The target is TonB from Pseudacidovorax (possibly just one domain), an energy transducer of the kind that powers transport across the bacterial outer membrane. The site lies along the strand near its C-terminus and takes in neighboring strands and loops. The binder is a 126-residue nanobody, numbered sequentially rather than by an antibody scheme.

Target: MKKLPAFLTLCFIFATGCATQHDTSKPTVIRSTPCPVAYPAEARANRWEGSALVSVLVESDGSVSEALIARSSGYEPLDQEALRLAKCMRYKPASDHGASRAAWMELPFKFLLAR

Starting nanobody: QVQLVESGGGLVQAGGSLRLSCAVSGRTSDIYDAGWFRQAPGKEREFVATINWIDGSTLYADSVKGRFTISRDTAKNMVFLQMNSLKIEDTALYYCAVGPFFGVGDPSDERFYDYWGQGTQVTVSS

Co-folded model of the target and the binder:
């Protein structure tokens, strides 16, 4: 009788060790719409289009402390708008075993003009 | 990578209703926009409706405003199109589409959408 609780506890500890792989998550975007979206005027006038990839550092409280262009669209006004939007959006922070953590994430943007 | 399967099409009388469904599978964590497009015989494919995957904001073609409603279920990775007060001119092959980009510009532009379904036929009879 006295040995059974110790063995059961040890088995549960080993079984729960596999569950730790499910206790992590990446940051995610949770809101994009409060951020006014406007095609940059210089880019519209020159008909510049393209894609940009922005990296953001999402802090444990969901705030963005850094934003940088990971892949340029080739046009500074488009890249600057992508950075602005990435800083303006809201984020759910990364989680590791129930604790929020700072982590990087990438946001792809695409800029297309009306035909 | 991402697969889309439309369903819910069929034959309906004018004034009737249909609900289209689109099941999205594969790498669904990167969806930012979802939409419905349609192509009538002899016409180019045209925009119907789009929904922002994250905040649920919507845009409709003028020809369907007030009659059609786009929605999504992010937990089930589903996109829907509720079509009410159907007209003969709504007859078309309806495509579901999703895009992996936060789009700036005109979300009705097909170039925002990288992944497309095979389409489901909607036929409206008089």
């Amino acid at each position: 009788m006295k040995k059974l609780p110790a063995f059961l506890t040890l088995c549960f500890i080993f079984a729960t060790g596999c569950a730790t792989q499910h206790d992590t998550s990446k940051p995610t975007v949770i809101r994009s719409t409060p951020c006014p979206v406007a095609y940059p005027a210089e880019a519209r006038a020159n008909r510049w289009e393209g894609s940009a990839l922005v990296s953001v550092l999402v802090e444990s409280d969901g705030s963005v402390s850094e934003a940088l262009i990971a892949r340029s669209s080739g046009y500074e006004p488009l890249d600057q708008e992508a950075l602005r939007l990435a800083k303006c959006m809201r984020y759910k922070p990364a989680s590791d075993h129930g604790a929020s953590r700072a982590a990087w994430m990438e946001l792809p943007f695409k800029f297309l003009l009306a035909r | 990578q991402v697969q889309l399967v439309e369903s819910g099409g069929g034959l309906v009388q004018a004034g009737g209703s249909l609900r289209l469904s689109c099941a999205v599978s594969g790498r669904t964590s990167d969806i930012y926009d979802a939409g419905w497009f349609r192509q009538a015989p002899g016409k180019e494919r045209e925009f119907v409706a789009t929904i922002n995957w994250i905040d649920g904001s919507t845009l409709y073609a003028d020809s369907v405003k007030g009659r059609f409603t786009i929605s999504r279920d992010t937990a089930k990775n589903m996109v829907f199109l509720q079509m009410n007060s159907l007209k003969i001119e709504d007859t078309a092959l309806y495509y579901c589409a999703v895009g992996p980009f936060f789009g700036v510009g005109d979300p009705s532009d097909e170039r925002f959408y990288d992944y497309w379904g095979q389409g489901t036929q909607v036929t409206v009879s008089s």

All structures and outcomes here come from computer prediction, with nothing measured at the bench.

At the start, CDR3 does most of the touching: the backbones of Phe102 and Val104 hydrogen-bond along the target's Pro108 to Leu112 stretch, while Arg111 and Asp114 form salt bridges with its Glu49 and Lys110, respectively. CDR2 lies against target residues Val29 to Thr33. Each candidate edits the best design so far and is compared with it.

## Candidate 1

With phenylalanine in place of Tyr32 (CDR1), glutamate in place of Asp55 (CDR2) and valine in place of Phe102 (CDR3), predicted binding is improved. The ring at 32 moves from the target's Pro108 to its Val29 and Leu107, hydrophobic partners that plausibly suit losing the hydroxyl. Glu55 keeps the hydrogen bond to target Ser32. Val102 reaches less far but retains the backbone pairing and packing against the target's Met89 and Phe109. No single edit can take the credit, and all three carry forward.

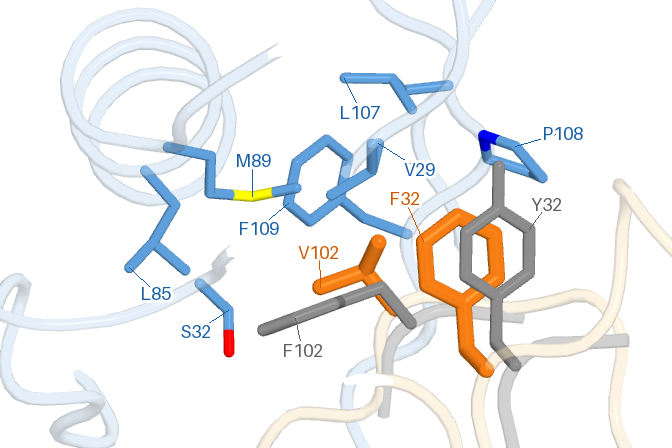
Valine in place of Phe102 and phenylalanine in place of Tyr32 near target Val29, Met89, Leu107 and Phe109, with old side chains gray, new ones orange and target residues blue. Only one of the repeated predictions is pictured each time, with dashes for its possible hydrogen bonds; the discussion ignores those that don't recur across predictions.

## Candidate 2

Proline in place of both Ile54 (CDR2) and Phe112 (CDR3) is predicted to diminish binding sharply. Ile54 rests on the target's Val29, Ile30 and Arg31, whereas Pro54 finds no stable partner. Pro112 still meets target Lys110 and Leu112, but the binder's Arg111 loses its backbone hydrogen bond to Lys110. Lost packing and a constrained backbone could both contribute.

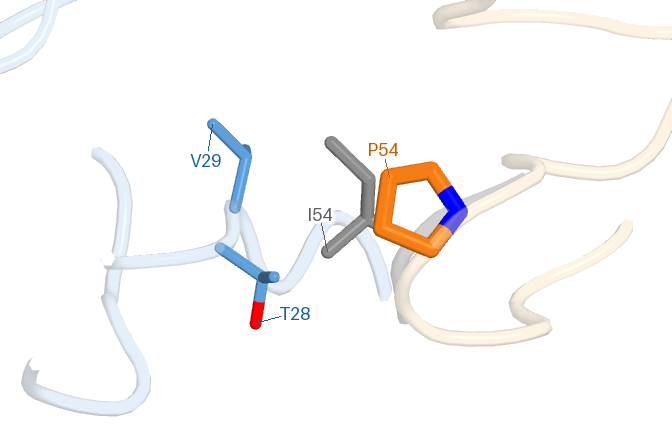
Proline in place of Ile54 near target Thr28 and Val29, with the old binder laid onto the new pose.

## Candidate 3

Leucine in place of Phe101, isoleucine in place of Val102 and valine in place of Phe112, all in CDR3, make the modelled interaction much weaker. Leu101 gives up the target's Pro108, a good partner for a flat ring. Ile102 adds packing on target Leu107 but drops the backbone hydrogen bond to Pro108, and Val112 only grazes the surface. The loosening around Pro108 may be the main cost.

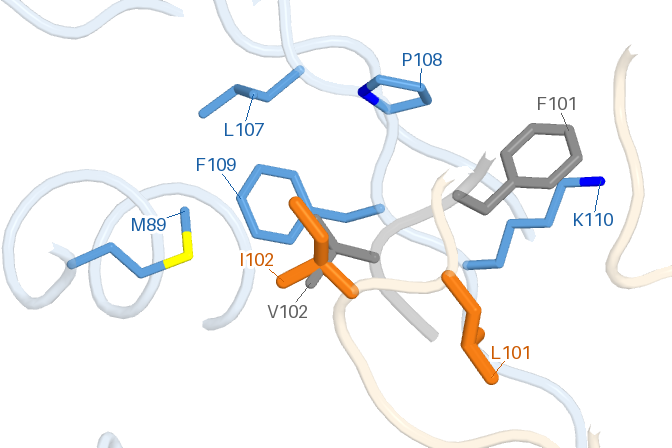
Isoleucine in place of Val102 and leucine in place of Phe101, with target Met89 and Leu107 through Lys110.

## Candidate 4

Glutamate in place of Ile54 and glutamine in place of Val102 are expected to reduce affinity. Glu54 keeps only the target's Arg31, losing Val29 and Ile30. Gln102 preserves the backbone pairing but leaves target Met89, and the binder's Phe32 comes off Val29. Polar side chains seem a poor match for these greasy surfaces.

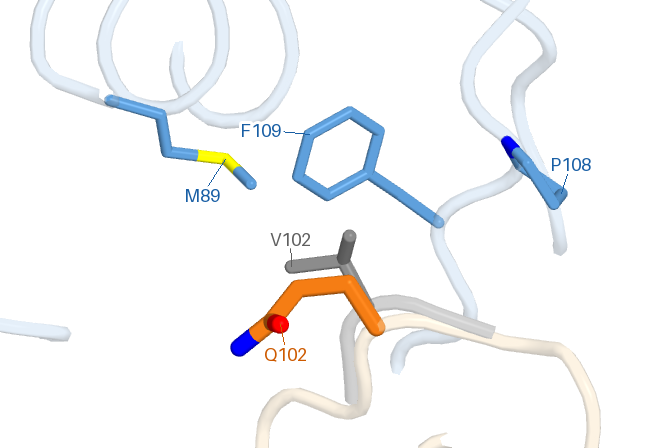
Glutamine in place of Val102, with target Met89, Pro108 and Phe109.

## Candidate 5

Threonine in place of both Gly103 and Phe112 in CDR3 is favored by the calculation. Both threonines merely brush the target's Lys110 and Leu112, so the packing that Phe112 made there is evidently dispensable. The contacts don't explain the gain, though a beta-branched residue at 103 might steady the extended backbone. This becomes the best design so far.

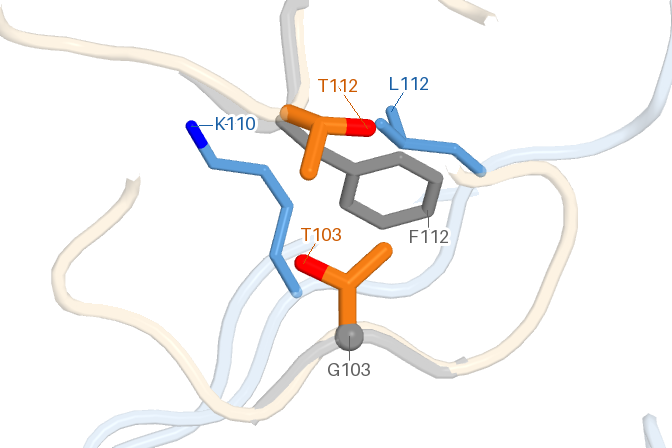
Threonine in place of Phe112 and Gly103, beside target Lys110 and Leu112.

## Candidate 6

With glutamate in place of Asp30 (CDR1) and tyrosine in place of Thr103, predicted binding is greatly reduced. Glu30 loses a faint touch on the target's Met105, while Tyr103 gains packing on its Leu112. Over in CDR2, Ile54 leaves target Ile30, and Glu55 loses its hydrogen bonds to target Ser32 and Thr33. That disturbance may outweigh the local gain.

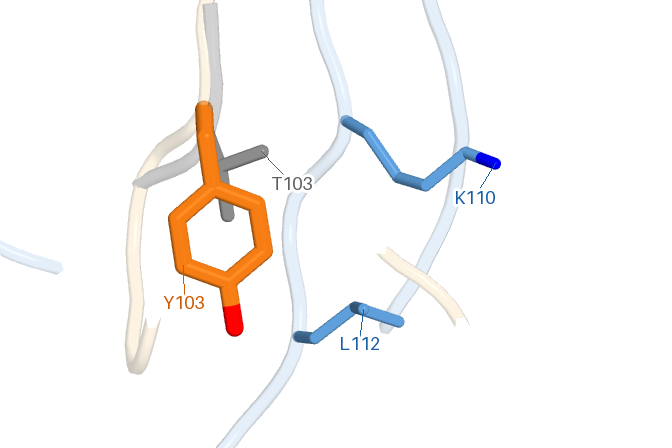
Tyrosine in place of Thr103, beside target Lys110 and Leu112.

## Candidate 7

Proline in place of Asp30 and leucine in place of Val104 are strongly disfavored by the calculation. Pro30 settles against the target's Met105. Val104 sits among the target's Val37, Tyr39 and Phe111; leucine keeps the backbone pairing but trades Tyr39 for Leu85. CDR2 loses the same contacts as in candidate 6, so either editing Asp30 or lengthening 104 could be responsible.

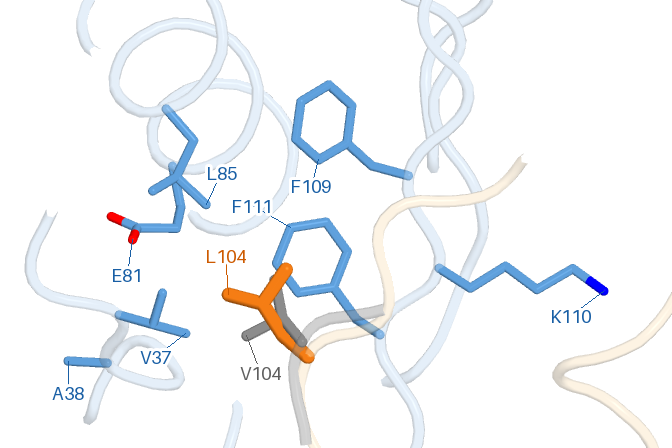
Leucine in place of Val104, among target Val37, Leu85, Phe109 and Phe111.

## Candidate 8

The modelled interaction gets far weaker with leucine in place of Phe101 and glycine in place of Arg111. No reliable binding arrangement emerges, so only the old contacts are informative. The edits remove the ring lying on the target's Pro108 and Lys110, along with the side chain that pairs with its Glu49 and covers its Leu112. Either could be an important anchor.

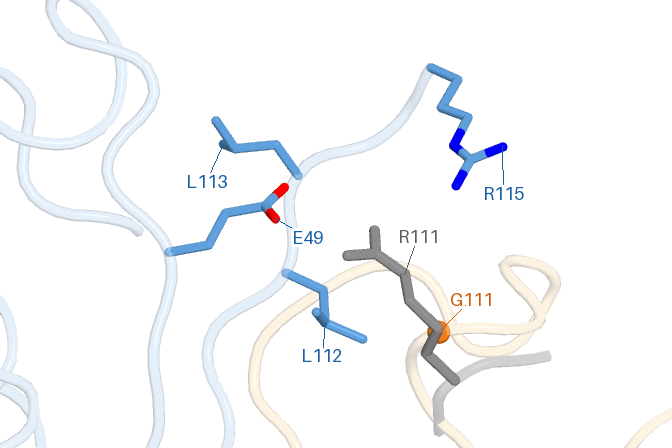
Glycine in place of Arg111, with target Glu49, Leu112, Leu113 and Arg115.

## Candidate 9

Arginine in place of Glu55 and leucine in place of Asp114 (CDR3) leave predicted binding essentially unchanged. Arg55 skims the target's Ser32 to Pro34 without the former hydrogen bonds, and Leu114 gives up the salt bridge to its Lys110. These polar contacts may be worth little, perhaps because water competes for them. The edits are not kept.

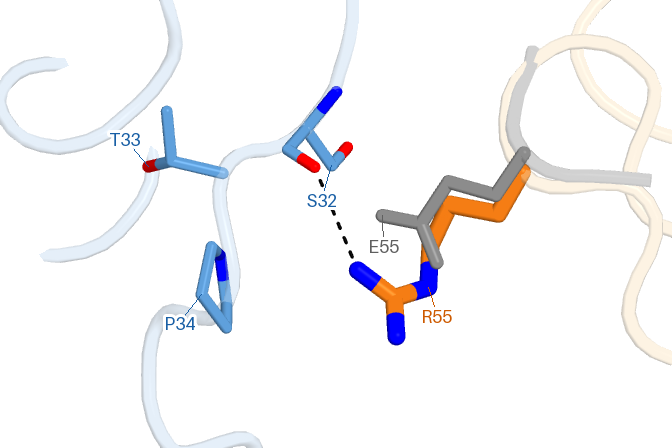
Arginine in place of Glu55, near target Ser32, Thr33 and Pro34.

## Candidate 10

Lysine in place of Val104 and serine in place of Thr112 are expected to reduce affinity substantially. Ser112 is as marginal a contact as threonine. Lys104, however, abandons the hydrophobic pocket and its backbone pairing, ending up near the target's like-charged Arg44. The nanobody shifts, and its Phe101 comes off target Pro108 and Lys110. The charge at 104 is the likelier cause.

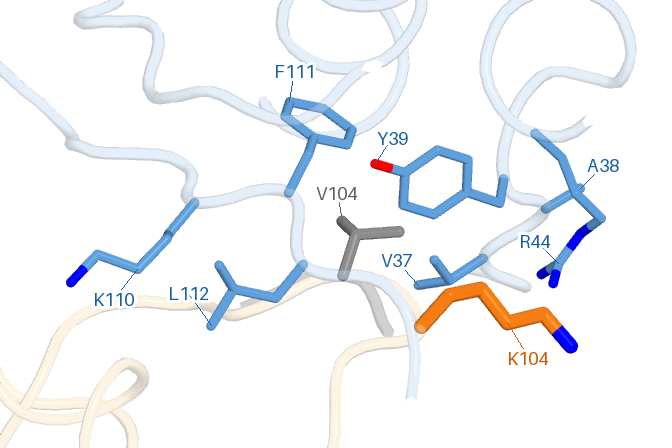
Lysine in place of Val104, with target Val37, Tyr39, Arg44 and Phe111.

## Candidate 11

Predicted binding is reduced by aspartate in place of Glu55 and isoleucine in place of Val102. The shorter Asp55 no longer hydrogen-bonds to the target's Ser32 or Thr33. Ile102 adds packing on target Met89 and Leu107, yet the binder's Ile54 leaves target Val29 and Ile30, and the Asp114 salt bridge breaks. Extra bulk at 102 may nudge the binder out of position.

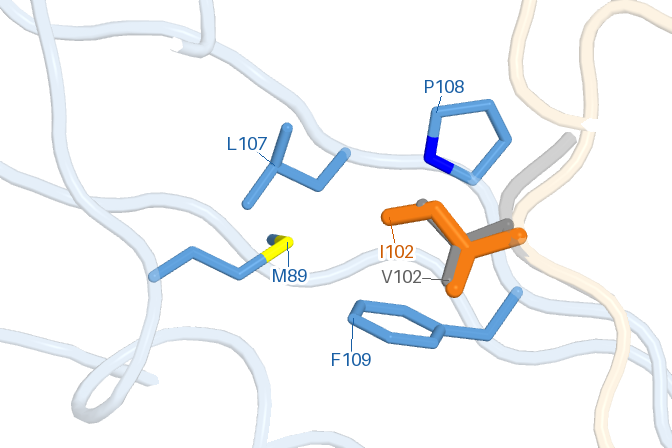
Isoleucine in place of Val102, with target Met89, Leu107, Pro108 and Phe109.

## Candidate 12

Leucine in place of Glu55 and serine in place of Asp109 (CDR3) are predicted to diminish binding considerably. Leu55 exchanges hydrogen bonds for packing on the target's Val37, Ser109 largely lets go of its Leu112, and Ile54 leaves its Ile30. Since candidate 9 loses the same hydrogen bonds at no net cost, their loss alone is an unconvincing explanation.

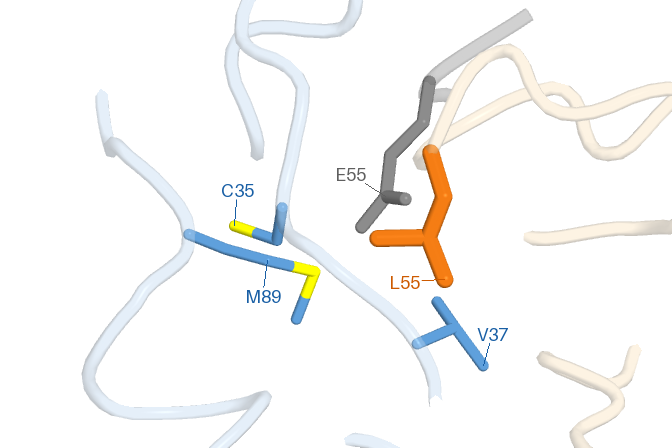
Leucine in place of Glu55 near target Cys35, Val37 and Met89, with the old binder laid onto the new pose.

## Candidate 13

With tryptophan in place of Asp106 and isoleucine in place of Thr112, both in CDR3, the modelled interaction gets much weaker. Trp106 lies against the target's Leu113 and Ala114 but forfeits a backbone hydrogen bond to its Leu112. Ile112 packs against target Lys110 and Leu112, while the binder's Ile54 slips off target Val29 and Ile30. The added bulk apparently fails to make up for these losses.

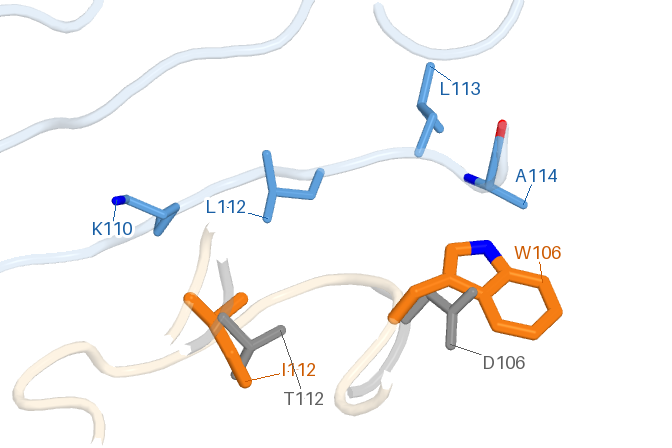
Tryptophan in place of Asp106 and isoleucine in place of Thr112, with target Lys110, Leu112, Leu113 and Ala114.

## Candidate 14

Valine in place of Pro100 and leucine in place of Thr103, both in CDR3, are expected to enhance affinity. Val100 only brushes the target's Pro108, as proline does. Leu103 turns a glancing contact into hydrophobic packing on target Leu112, and the binder's Phe101 now also reaches target Ser51. Tyr103 touches Leu112 too, so the benefit may depend on adding this contact without upsetting CDR2. Both edits carry forward.

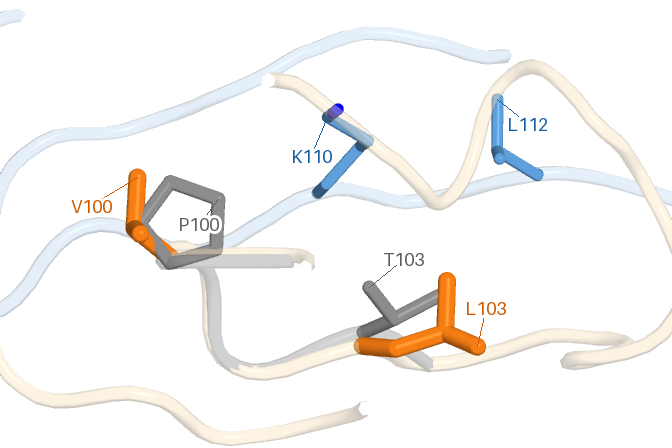
Leucine in place of Thr103 and valine in place of Pro100, with target Lys110 and Leu112.

## Candidate 15

Leucine in place of Phe101 and aspartate in place of Tyr113 (CDR3) greatly reduce predicted binding, and no dependable complex is modelled. Phe101 spans the target's Ser51, Pro108, Phe109 and Lys110, a surface leucine may cover poorly. Tyr113 has no consistent target contact, but could support the loop's shape.

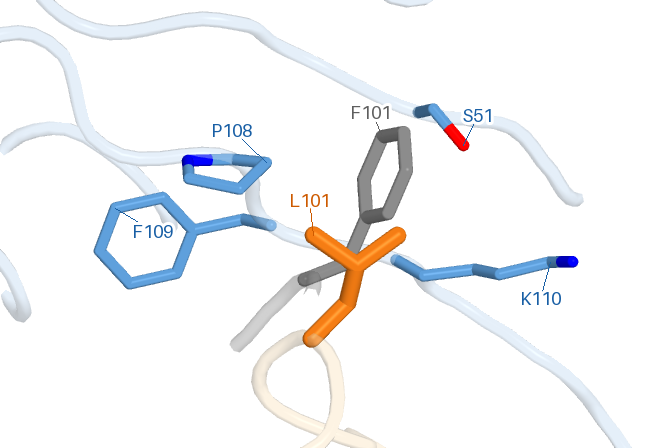
Leucine in place of Phe101, with target Ser51, Pro108, Phe109 and Lys110.

## Candidate 16

Isoleucine in place of Phe32, valine in place of Phe101 and tyrosine in place of Val104 are heavily disfavored by the calculation. Ile32 loses the target's Val29 and Leu107, and Val101 loses its Ser51 and Phe109. Tyr104 spreads more widely than valine and hydrogen-bonds to target Glu81. Whatever that contributes, it seems not to offset removing the two rings.

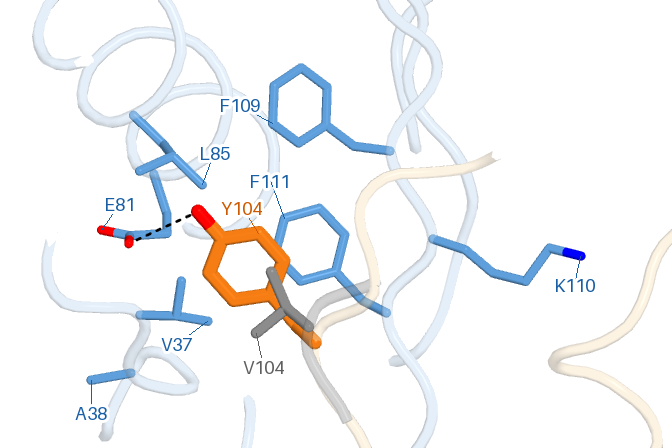
Tyrosine in place of Val104, among target Val37, Glu81, Leu85, Phe109 and Phe111.

## Candidate 17

Methionine in place of Ile54, glutamate in place of Val104 and tyrosine in place of Arg111 are predicted to diminish binding severely. The resulting arrangement is too uncertain to read contacts from. Plausible costs are a charge aimed at the hydrophobic pocket, loss of the salt bridge to the target's Glu49, and a floppier side chain over its Val29 and Ile30.

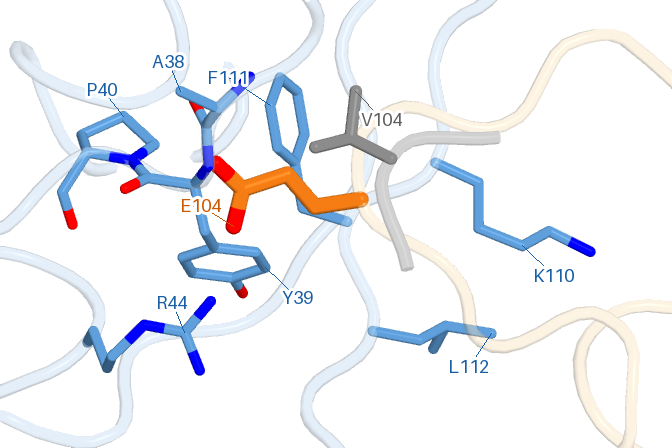
Glutamate in place of Val104 near target Tyr39, Arg44 and Phe111, with the variant laid onto the earlier design's pose.

## The best design and what the target wants

Candidate 14 is the best overall, with a confidently modelled interface and much stronger predicted binding than the start. It carries Phe32, Glu55, Val100, Val102, Leu103 and Thr112.

Final nanobody: QVQLVESGGGLVQAGGSLRLSCAVSGRTSDIFDAGWFRQAPGKEREFVATINWIEGSTLYADSVKGRFTISRDTAKNMVFLQMNSLKIEDTALYYCAVGVFVLVGDPSDERTYDYWGQGTQVTVSS

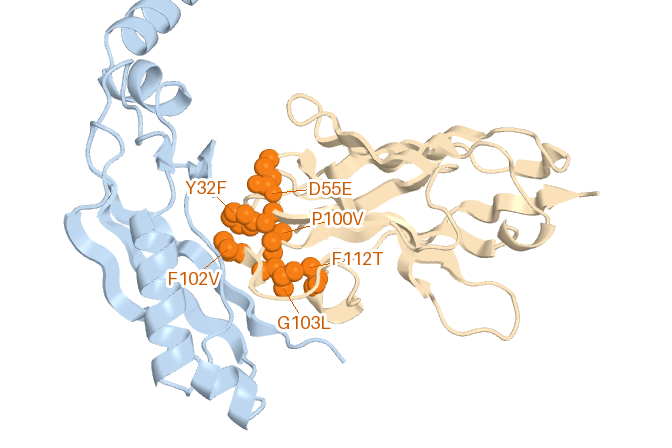
The whole final complex, with the target pale blue, the binder pale orange and side chains that differ from the start as orange spheres.

Every candidate combines edits, so these preferences are inferences. The predictions favor a CDR3 whose backbone pairs with the target's Pro108 to Leu112 stretch and presents well-fitted hydrophobic side chains: an aromatic ring at 101, compact valines at 102 and 104, and leucine at 103 over target Leu112. They also favor keeping Arg111 opposite target Glu49, Ile54 on target Val29 and Ile30, and Phe32 against target Val29 and Leu107. Binder position 112 can be small and polar, and the polar contacts at 55 and 114 look less essential.

Avoid charge at 104, shrinking Phe101, and proline or glutamate at 54. Be wary of adding bulk just to gain contacts, since it often comes with CDR2 slipping off the target and weaker predicted binding.